Substitutions in a minibinder against a phage-like protein

Our target is a phage-like protein with this sequence: MLVTYPALFYYDDTDGTEATYFVHFPDFEYSATQGEGISEALAMGSEWLGITVADLIESDGELPQPSDINSLSLIDNDPFKDDEDFVSTYDLDKSFISMVSVDVSEYLGSQEPIKKTLTIPKWADKLGREMGLNFSQTLTDAIADKKVQA

The minibinder starts from this sequence: KKLKAFIQRLFKRIQEKFDSLKEKKEEGDDDDDDKKSNKRILKFLLMQLDWLLKKVKDKELKAEVKELRKEVKKFIKKQ

The predicted pose of the binder on its target:
């Protein structure tokens, strides 16, 4: 089950060490992580997103609708822009906005299966068998997708 | 498992970044622009620590997160 949200990647090396991307997802509260270089920043962003979305699914929380990435800017969506002592110290030429995707199924906590007895129409059974579907996994994915799309 | 591994990795990164900021201030703090940029980084670290406090269930690690958050807040006040 893939989910995708936009994230702001602020490049900041002003502490004098290896360059750090500070990552913020505008659609989530307390959304901050970091990475050294683009690859680590994207990876940690994906993990943060997977953990956060899985936690919302498991706690019956609502998932926010993803912002339109074309409506975001590093300046206007800066999480600290309204602070009294706001300072913009990121390097705009190296900072960026990107969609971040993650397979949330890798982060869902309970893997303990239960048995459910279900009845489905004969046509659905036949089609699922012809497609080689895992019915249990397909049902699980569909339930998770309903939560994300609701 | 994946949550625990990520939390430990993120906490380590926060600690390393904060230690770097403390070391830079002790070695040379003549530039006000450096102090302002350090404050932004510190605010990002606080946001990450706030998230960790919500996610960490292990009693010992949670105490470590709280202590670091307290130290970061103190450091911001000294700026």
């Amino acid at each position: 089950m893939l989910v995708t949200y936009p994230a702001l990647f602020y490049y900041d090396d002003t502490d004098g060490t290896e360059a750090t991307y500070f990552v913020h997802f505008p659609d989530f509260e307390y959304s901050a992580t970091q990475g050294e270089g683009i690859s680590e920043a994207l990876a940690m962003g994906s993990e943060w997103l997977g953990i956060t979305v899985a936690d919302l699914i498991e706690s019956d929380g609502e998932l926010p609708q993803p912002s339109d990435i074309n409506s975001l800017s590093l300046i206007d969506n800066d999480p600290f822009k309204d602070d009294e002592d706001f300072v913009s110290t990121y390097d705009l030429d190296k900072s960026f906005i990107s969609m971040v995707s993650v397979d949330v199924s890798e982060y869902l906590g309970s893997q303990e299966p239960i048995k459910k007895t279900l009845t489905i129409p004969k046509w659905a059974d036949k089609l699922g068998r012809e497609m080689g579907l895992n019915f249990s996994q397909t049902l699980t994915d569909a339930i998770a997708d309903k939560k994300v799309q609701a | 498992k994946k949550l625990k591994a990520f939390i430990q990795r993120l906490f380590k990164r926060i600690q390393e970044k904060f230690d770097s900021l403390k070391e830079k201030k002790e070695e040379g703090d003549d530039d006000d622009d450096d102090k302002k940029s350090n404050k932004r980084i510190l605010k990002f670290l606080l946001m990450q620590l706030d998230w960790l406090l919500k996610k960490v269930k292990d009693k010992e690690l949670k105490a470590e997160v709280k202590e670091l958050r307290k130290e970061v807040k103190k450091f911001i006040k000294k700026q």

Every structure and binding outcome here comes from computation rather than measurement.

Step 1. We begin with N38->R in the binder's second helix, which is predicted to bind far worse than the starting design. The asparagine only grazes the target's T14. The arginine finds no lasting partner, and the binder docks differently, a change that so faint a contact does little to explain. The starting design remains the running best.

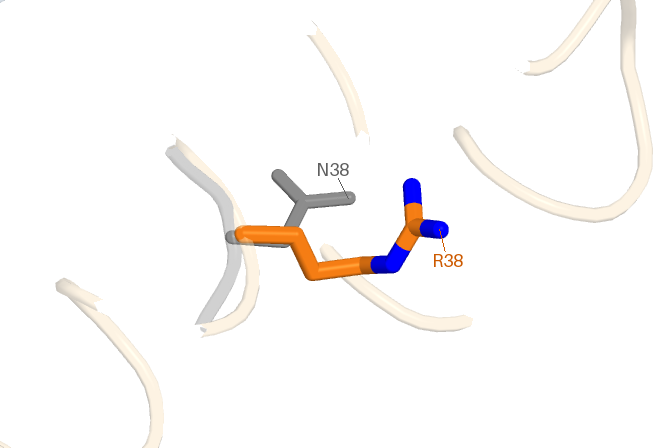
N38->R with the old binder overlaid on the new pose, the old side chain gray and the new one orange, and no target residue (blue in close-ups) near enough to draw. Dashes in these pictures mark polar contacts in a single prediction; a bond that most other predictions lack is treated as absent in the text.

Step 2. M47->I, also in helix 2, is predicted to stabilize the complex. Methionine rests against the target's Y30, A32 and F80; isoleucine keeps all three and adds S31. Its compact, branched shape may fit this partly aromatic patch better, even though binder K24 loses its packing against target D15, and binder D50 and K54 lose theirs against target Y30. We carry I47 forward.

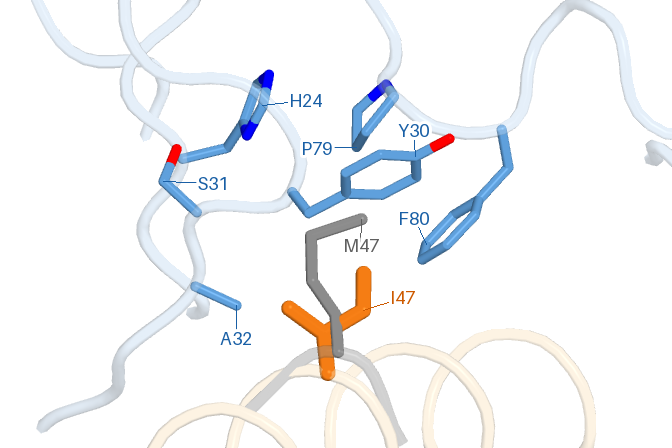
M47->I among target residues Y30, S31, A32 and F80.

Step 3. With R13->K in helix 1, computed binding goes down sharply. Arginine lies against the target's Q34 and E36 and forms a salt bridge with E40. Lysine keeps the bridge and the Q34 contact but trades E36 for M44. Binder K17 also loses contacts with target D15 and T20, which gains by binder R40 at target F86 and Y90 apparently cannot offset. We keep R13.

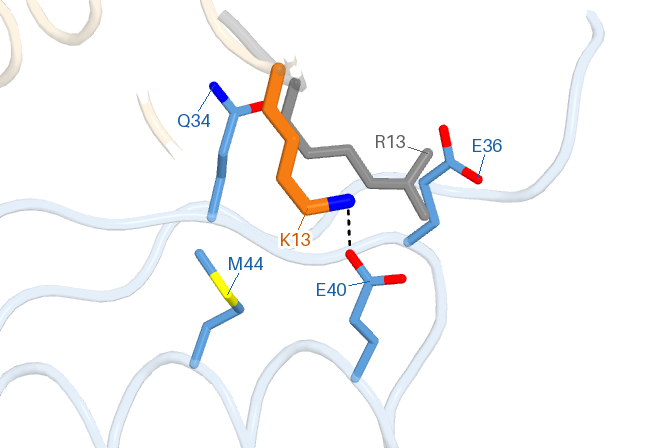
R13->K beside target Q34, E36, E40 and M44.

Step 4. Q48->V in helix 2 is expected to give a much weaker binder. Glutamine lies along a target strand, touching A32, T33 and Q34 and hydrogen bonding to Q34. Valine is shorter and its side chain cannot make that bond, a plausible cause, though the variant cannot be placed reliably enough to read its contacts. Q48 stays.

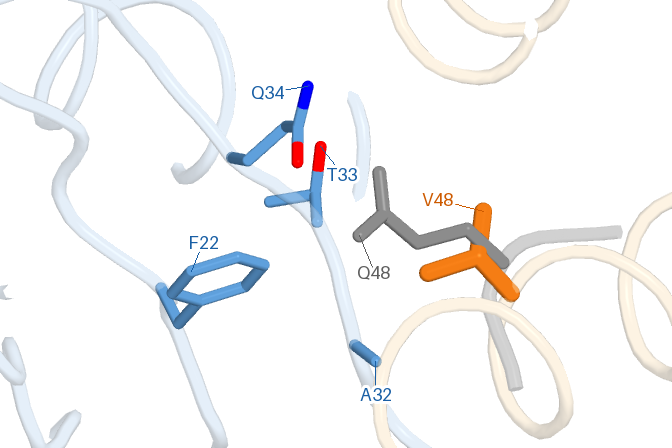
Q48->V with target F22, A32, T33 and Q34.

Step 5. Back in helix 1, R13->M is predicted to destabilize the complex severely. Uncharged methionine cannot replace arginine's salt bridge to target E40. No trustworthy docking emerges, however, so we cannot tell whether that loss is the cause. The running best is unchanged.

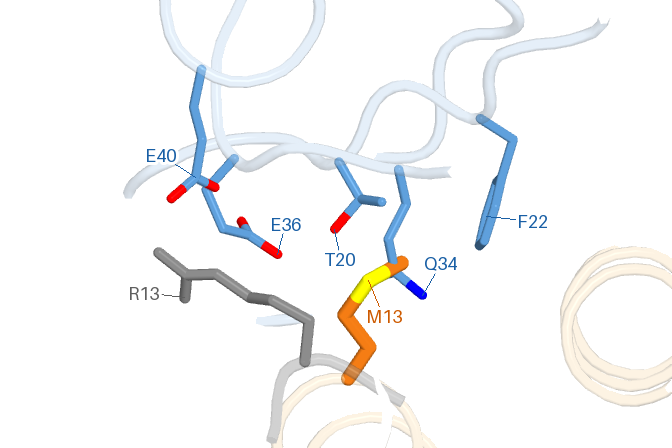
R13->M overlaid on the earlier design's pose, near target Q34, E36 and E40.

Step 6. R40->I in helix 2 is predicted to diminish binding. Arginine pairs with the target's D78 and leans on F80 and Y90, all in loops. The variant docks another way, with isoleucine against target E47, I51 and Y107. This suggests that the long, charged side chain helps set the binder's orientation, and we retain it.

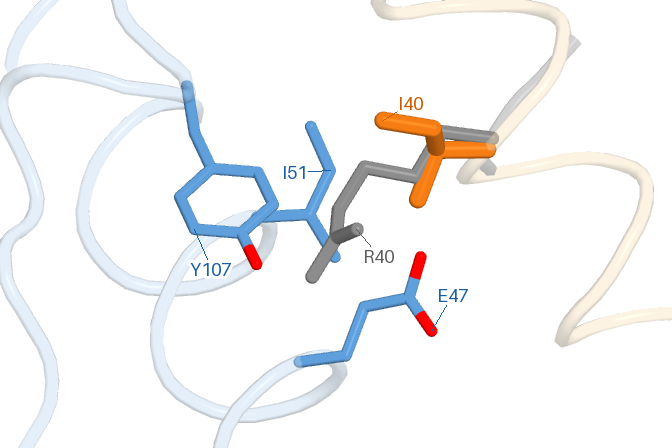
R40->I with target E47, I51 and Y107, the old binder superimposed on the new pose.

Step 7. The helix 1 substitution R9->K is predicted to bind far worse. Arginine forms a salt bridge with target E47, whereas lysine holds no consistent contact, and binder I47 loses target S31. Positive charge alone seems insufficient; arginine's reach and its broad guanidinium group may both matter. R9 stays.

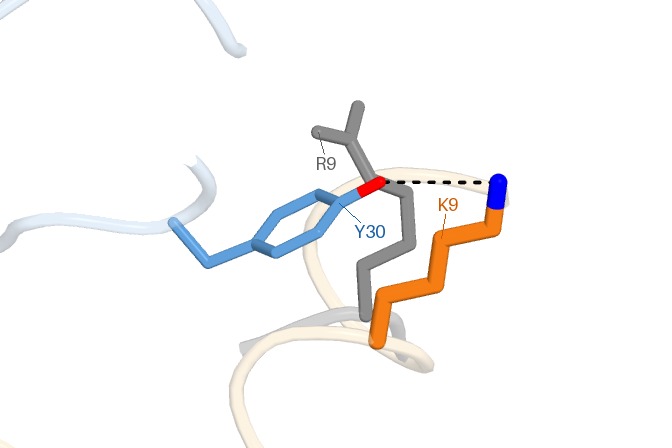
R9->K with target Y30, the old binder superimposed on the new pose.

Step 8. Computed binding goes down steeply with Q48->M in helix 2. Methionine still covers the target's A32, T33 and Q34 and even adds F22, but the hydrogen bond to Q34 is gone. Binder R13 and K17 also let go of target Q34 and T20, respectively. Taken with valine, this suggests that nonpolar packing cannot stand in for the glutamine amide, which we keep.

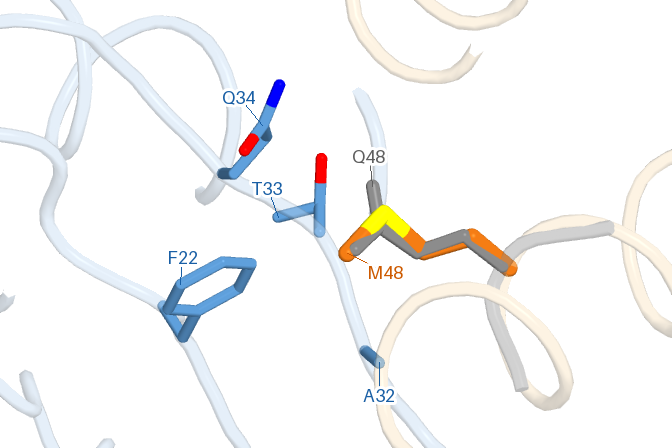
Q48->M against target F22, A32, T33 and Q34.

Step 9. R9->S in helix 1 is predicted to diminish binding greatly. The salt bridge to target E47 disappears, and the small serine merely brushes target M44. Binder K39 gains packing against target D85, apparently too little to compensate. Both lysine and serine give up the E47 bridge, making it a likely reason to prefer arginine. The running best stands.

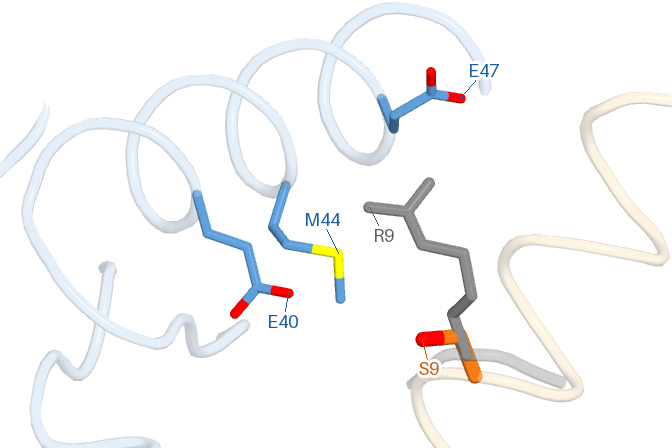
R9->S near target E40, M44 and E47.

Step 10. F44->W in helix 2 is predicted to boost binding. Phenylalanine sits among the target's F22, A32, P79 and F80. Tryptophan keeps those neighbors and also reaches Y10 and H24, so its larger ring probably fills this aromatic site more completely. W44 joins I47 in the running best.

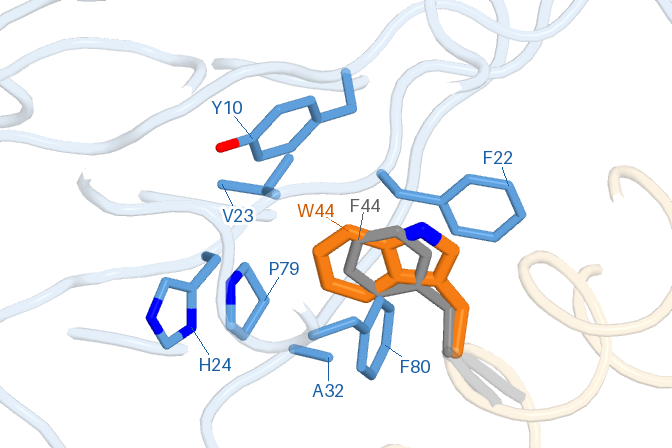
F44->W among target Y10, F22, H24, A32, P79 and F80.

Step 11. S20->A in helix 1 leaves computed binding about level. Serine only skims target D15, while alanine settles against it. The hydroxyl appears dispensable, but the closer contact brings no clear benefit, so we stay with S20.

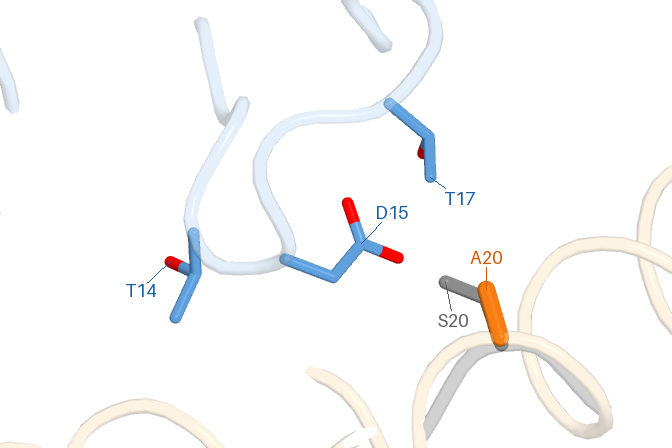
S20->A beside target T14, D15 and T17.

Step 12. W51->F in helix 2 is expected to make a far weaker binder. Tryptophan spans W48 and I51 on a target helix; phenylalanine reaches only W48. Binder K55 picks up a contact with target I51, but that seems a poor replacement for a broad ring covering both hydrophobic residues. We keep W51.

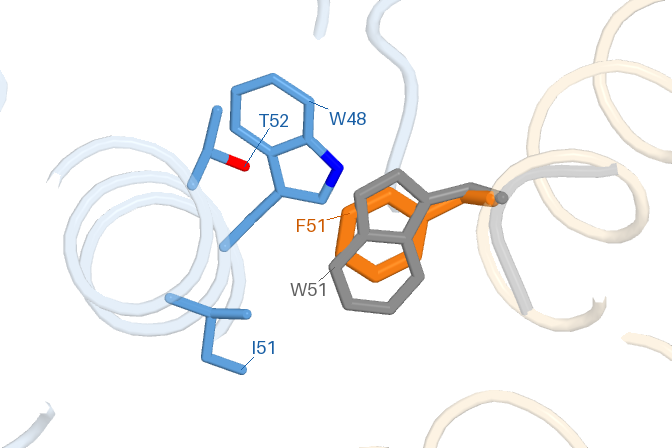
W51->F facing target W48, I51 and T52.

Step 13. R40->I, now tried with W44 in the same helix, is predicted to destabilize the complex greatly. Arginine's contacts with target D78, F80 and Y90 again vanish, and isoleucine meets target I51 and Y107. The binder shifts, and its I47 loses target S31. Seeing movement in both backgrounds supports the idea that R40 is an anchor, and it stays.

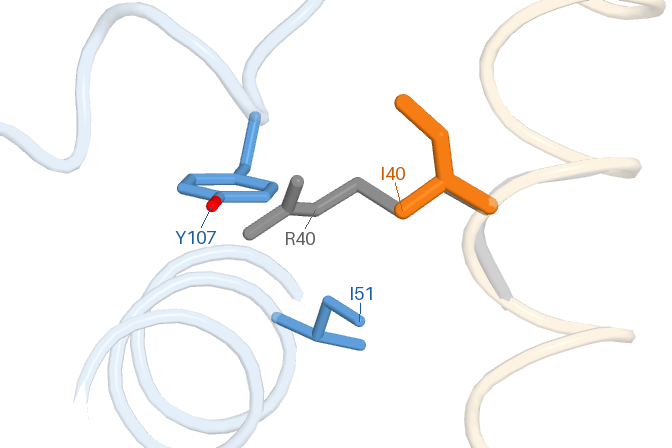
R40->I with target I51 and Y107, the old binder overlaid on the new pose.

Step 14. K2->P, at the start of helix 1, is predicted to bind about as well as the running best. Proline gives up lysine's salt bridge to target E106 but still touches Y107. Helices often tolerate proline in their first turn, and this bridge seems to contribute little. The substitution is not carried forward.

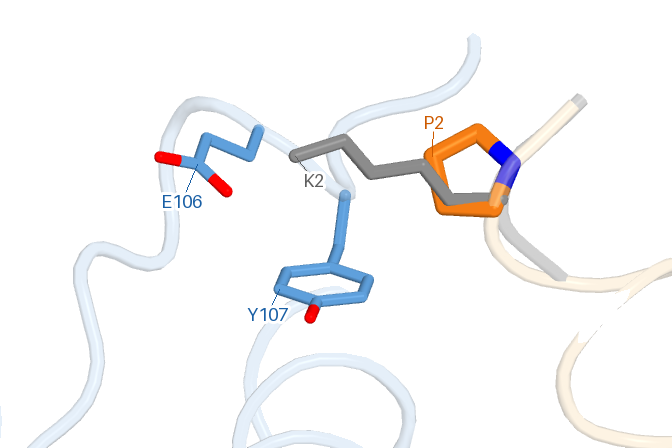
K2->P next to target E106 and Y107.

Step 15. With K43->H in helix 2, computed binding hardly moves. Both side chains contact the target's F80, but histidine exchanges the salt bridge to D83 for packing against F86. Binder K17 also loses its bridge to target D12. The added aromatic contact may balance these losses, or the bridges may matter little. K43 remains.

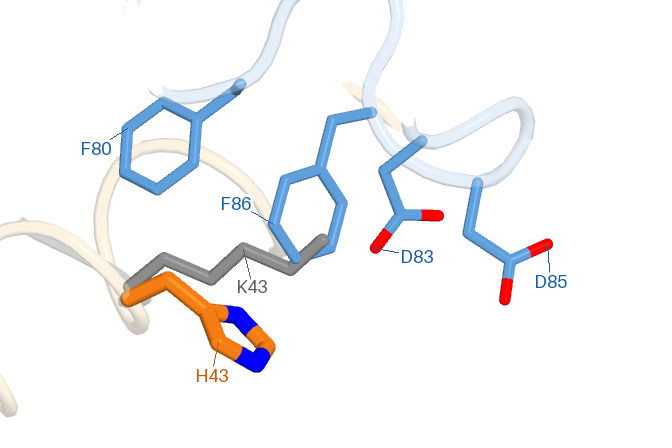
K43->H with target F80, D83, D85 and F86.

Step 16. L45->N in helix 2 is predicted to leave the complex about as stable as before. Either residue makes only glancing contact with target F22 and Q34, which may be why a polar replacement is tolerated. Binder K17 swaps its salt bridge with target D12 for hydrogen bonds to that residue's backbone and to target T17. Binder S20 bonds to the backbone of target D15, while binder I47 loses target S31. We keep L45.

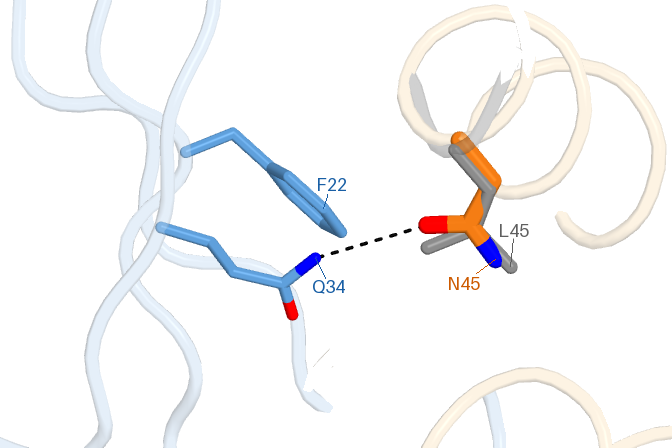
L45->N near target F22 and Q34.

Step 17. R13->M in helix 1, this time with binder W44 present, is expected to give a binder of similar strength. Arginine's bridge to target E40 and its contact with E36 give way to methionine packing against Q34, E40 and M44. Binder R9 gains target M44, while binder K17 loses target D12 and F22. Recall the large predicted loss in step 5. The backgrounds differ only at binder position 44, so tryptophan may hold the complex well enough to tolerate methionine here. With no clear gain, R13 stays.

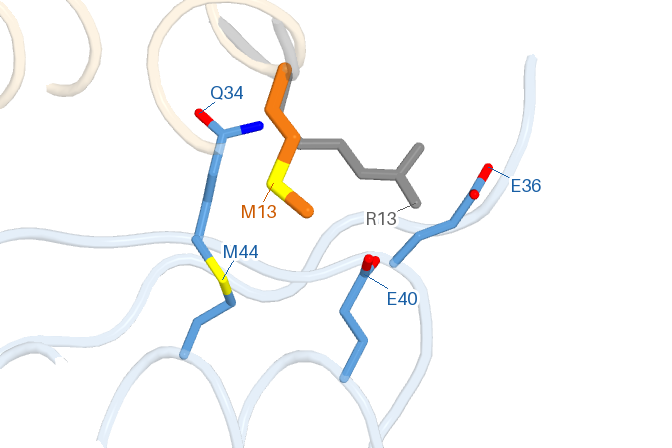
R13->M beside target Q34, E36, E40 and M44.

Step 18. K2->L in helix 1 leaves computed binding essentially unchanged. Leucine rests on target E106 and Y107 without lysine's salt bridge, and binder Q48 gains a hydrogen bond to the backbone of target Q34. As with proline, the charge here looks optional. We retain K2.

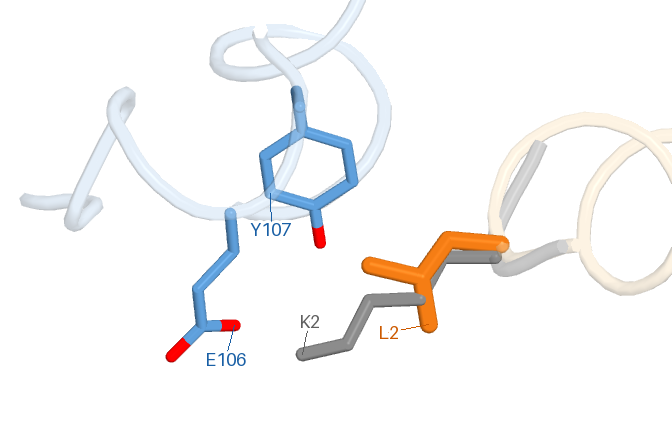
K2->L against target E106 and Y107.

The best design overall carries M47->I/F44->W. It is predicted to bind far better than the starting design, and its interface is modelled with confidence.

Here is its sequence: KKLKAFIQRLFKRIQEKFDSLKEKKEEGDDDDDDKKSNKRILKWLLIQLDWLLKKVKDKELKAEVKELRKEVKKFIKKQ

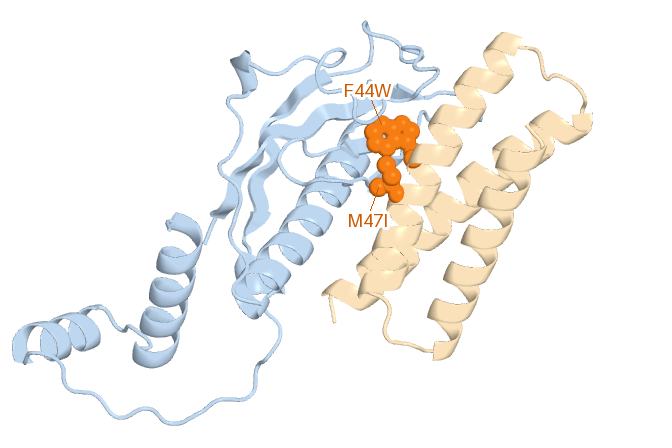
The whole final complex, with the target pale blue, the binder pale orange, and the side chains from M47->I/F44->W as orange spheres.

So what does this target want from a binder? The predictions favor a closely fitted hydrophobic face on helix 2. That means tryptophan at 44 for the target's aromatic site around Y10, F22, H24 and F80, isoleucine at 47 against target Y30, A32 and F80, and tryptophan at 51 across target W48 and I51. Binder L3, F6 and L10 add modelled packing from helix 1, though no substitution tests them.

Around that face, the predictions favor particular polar side chains: glutamine at 48 to hydrogen bond with target Q34, arginine at 9 for target E47, and arginine at 40 for target D78 and the nearby aromatic rings. Arginine is also the safest choice at 13, facing target E40, with methionine tolerated only when W44 is present.

Binder positions 2, 20, 43 and 45 accept the substitutions tried with little predicted effect. The predictions argue against shrinking the ring at 51, putting nonpolar residues at 40 or 48, placing serine at 9 or arginine at 38, and assuming that lysine can replace arginine at 9 or 13 just because the charge is the same.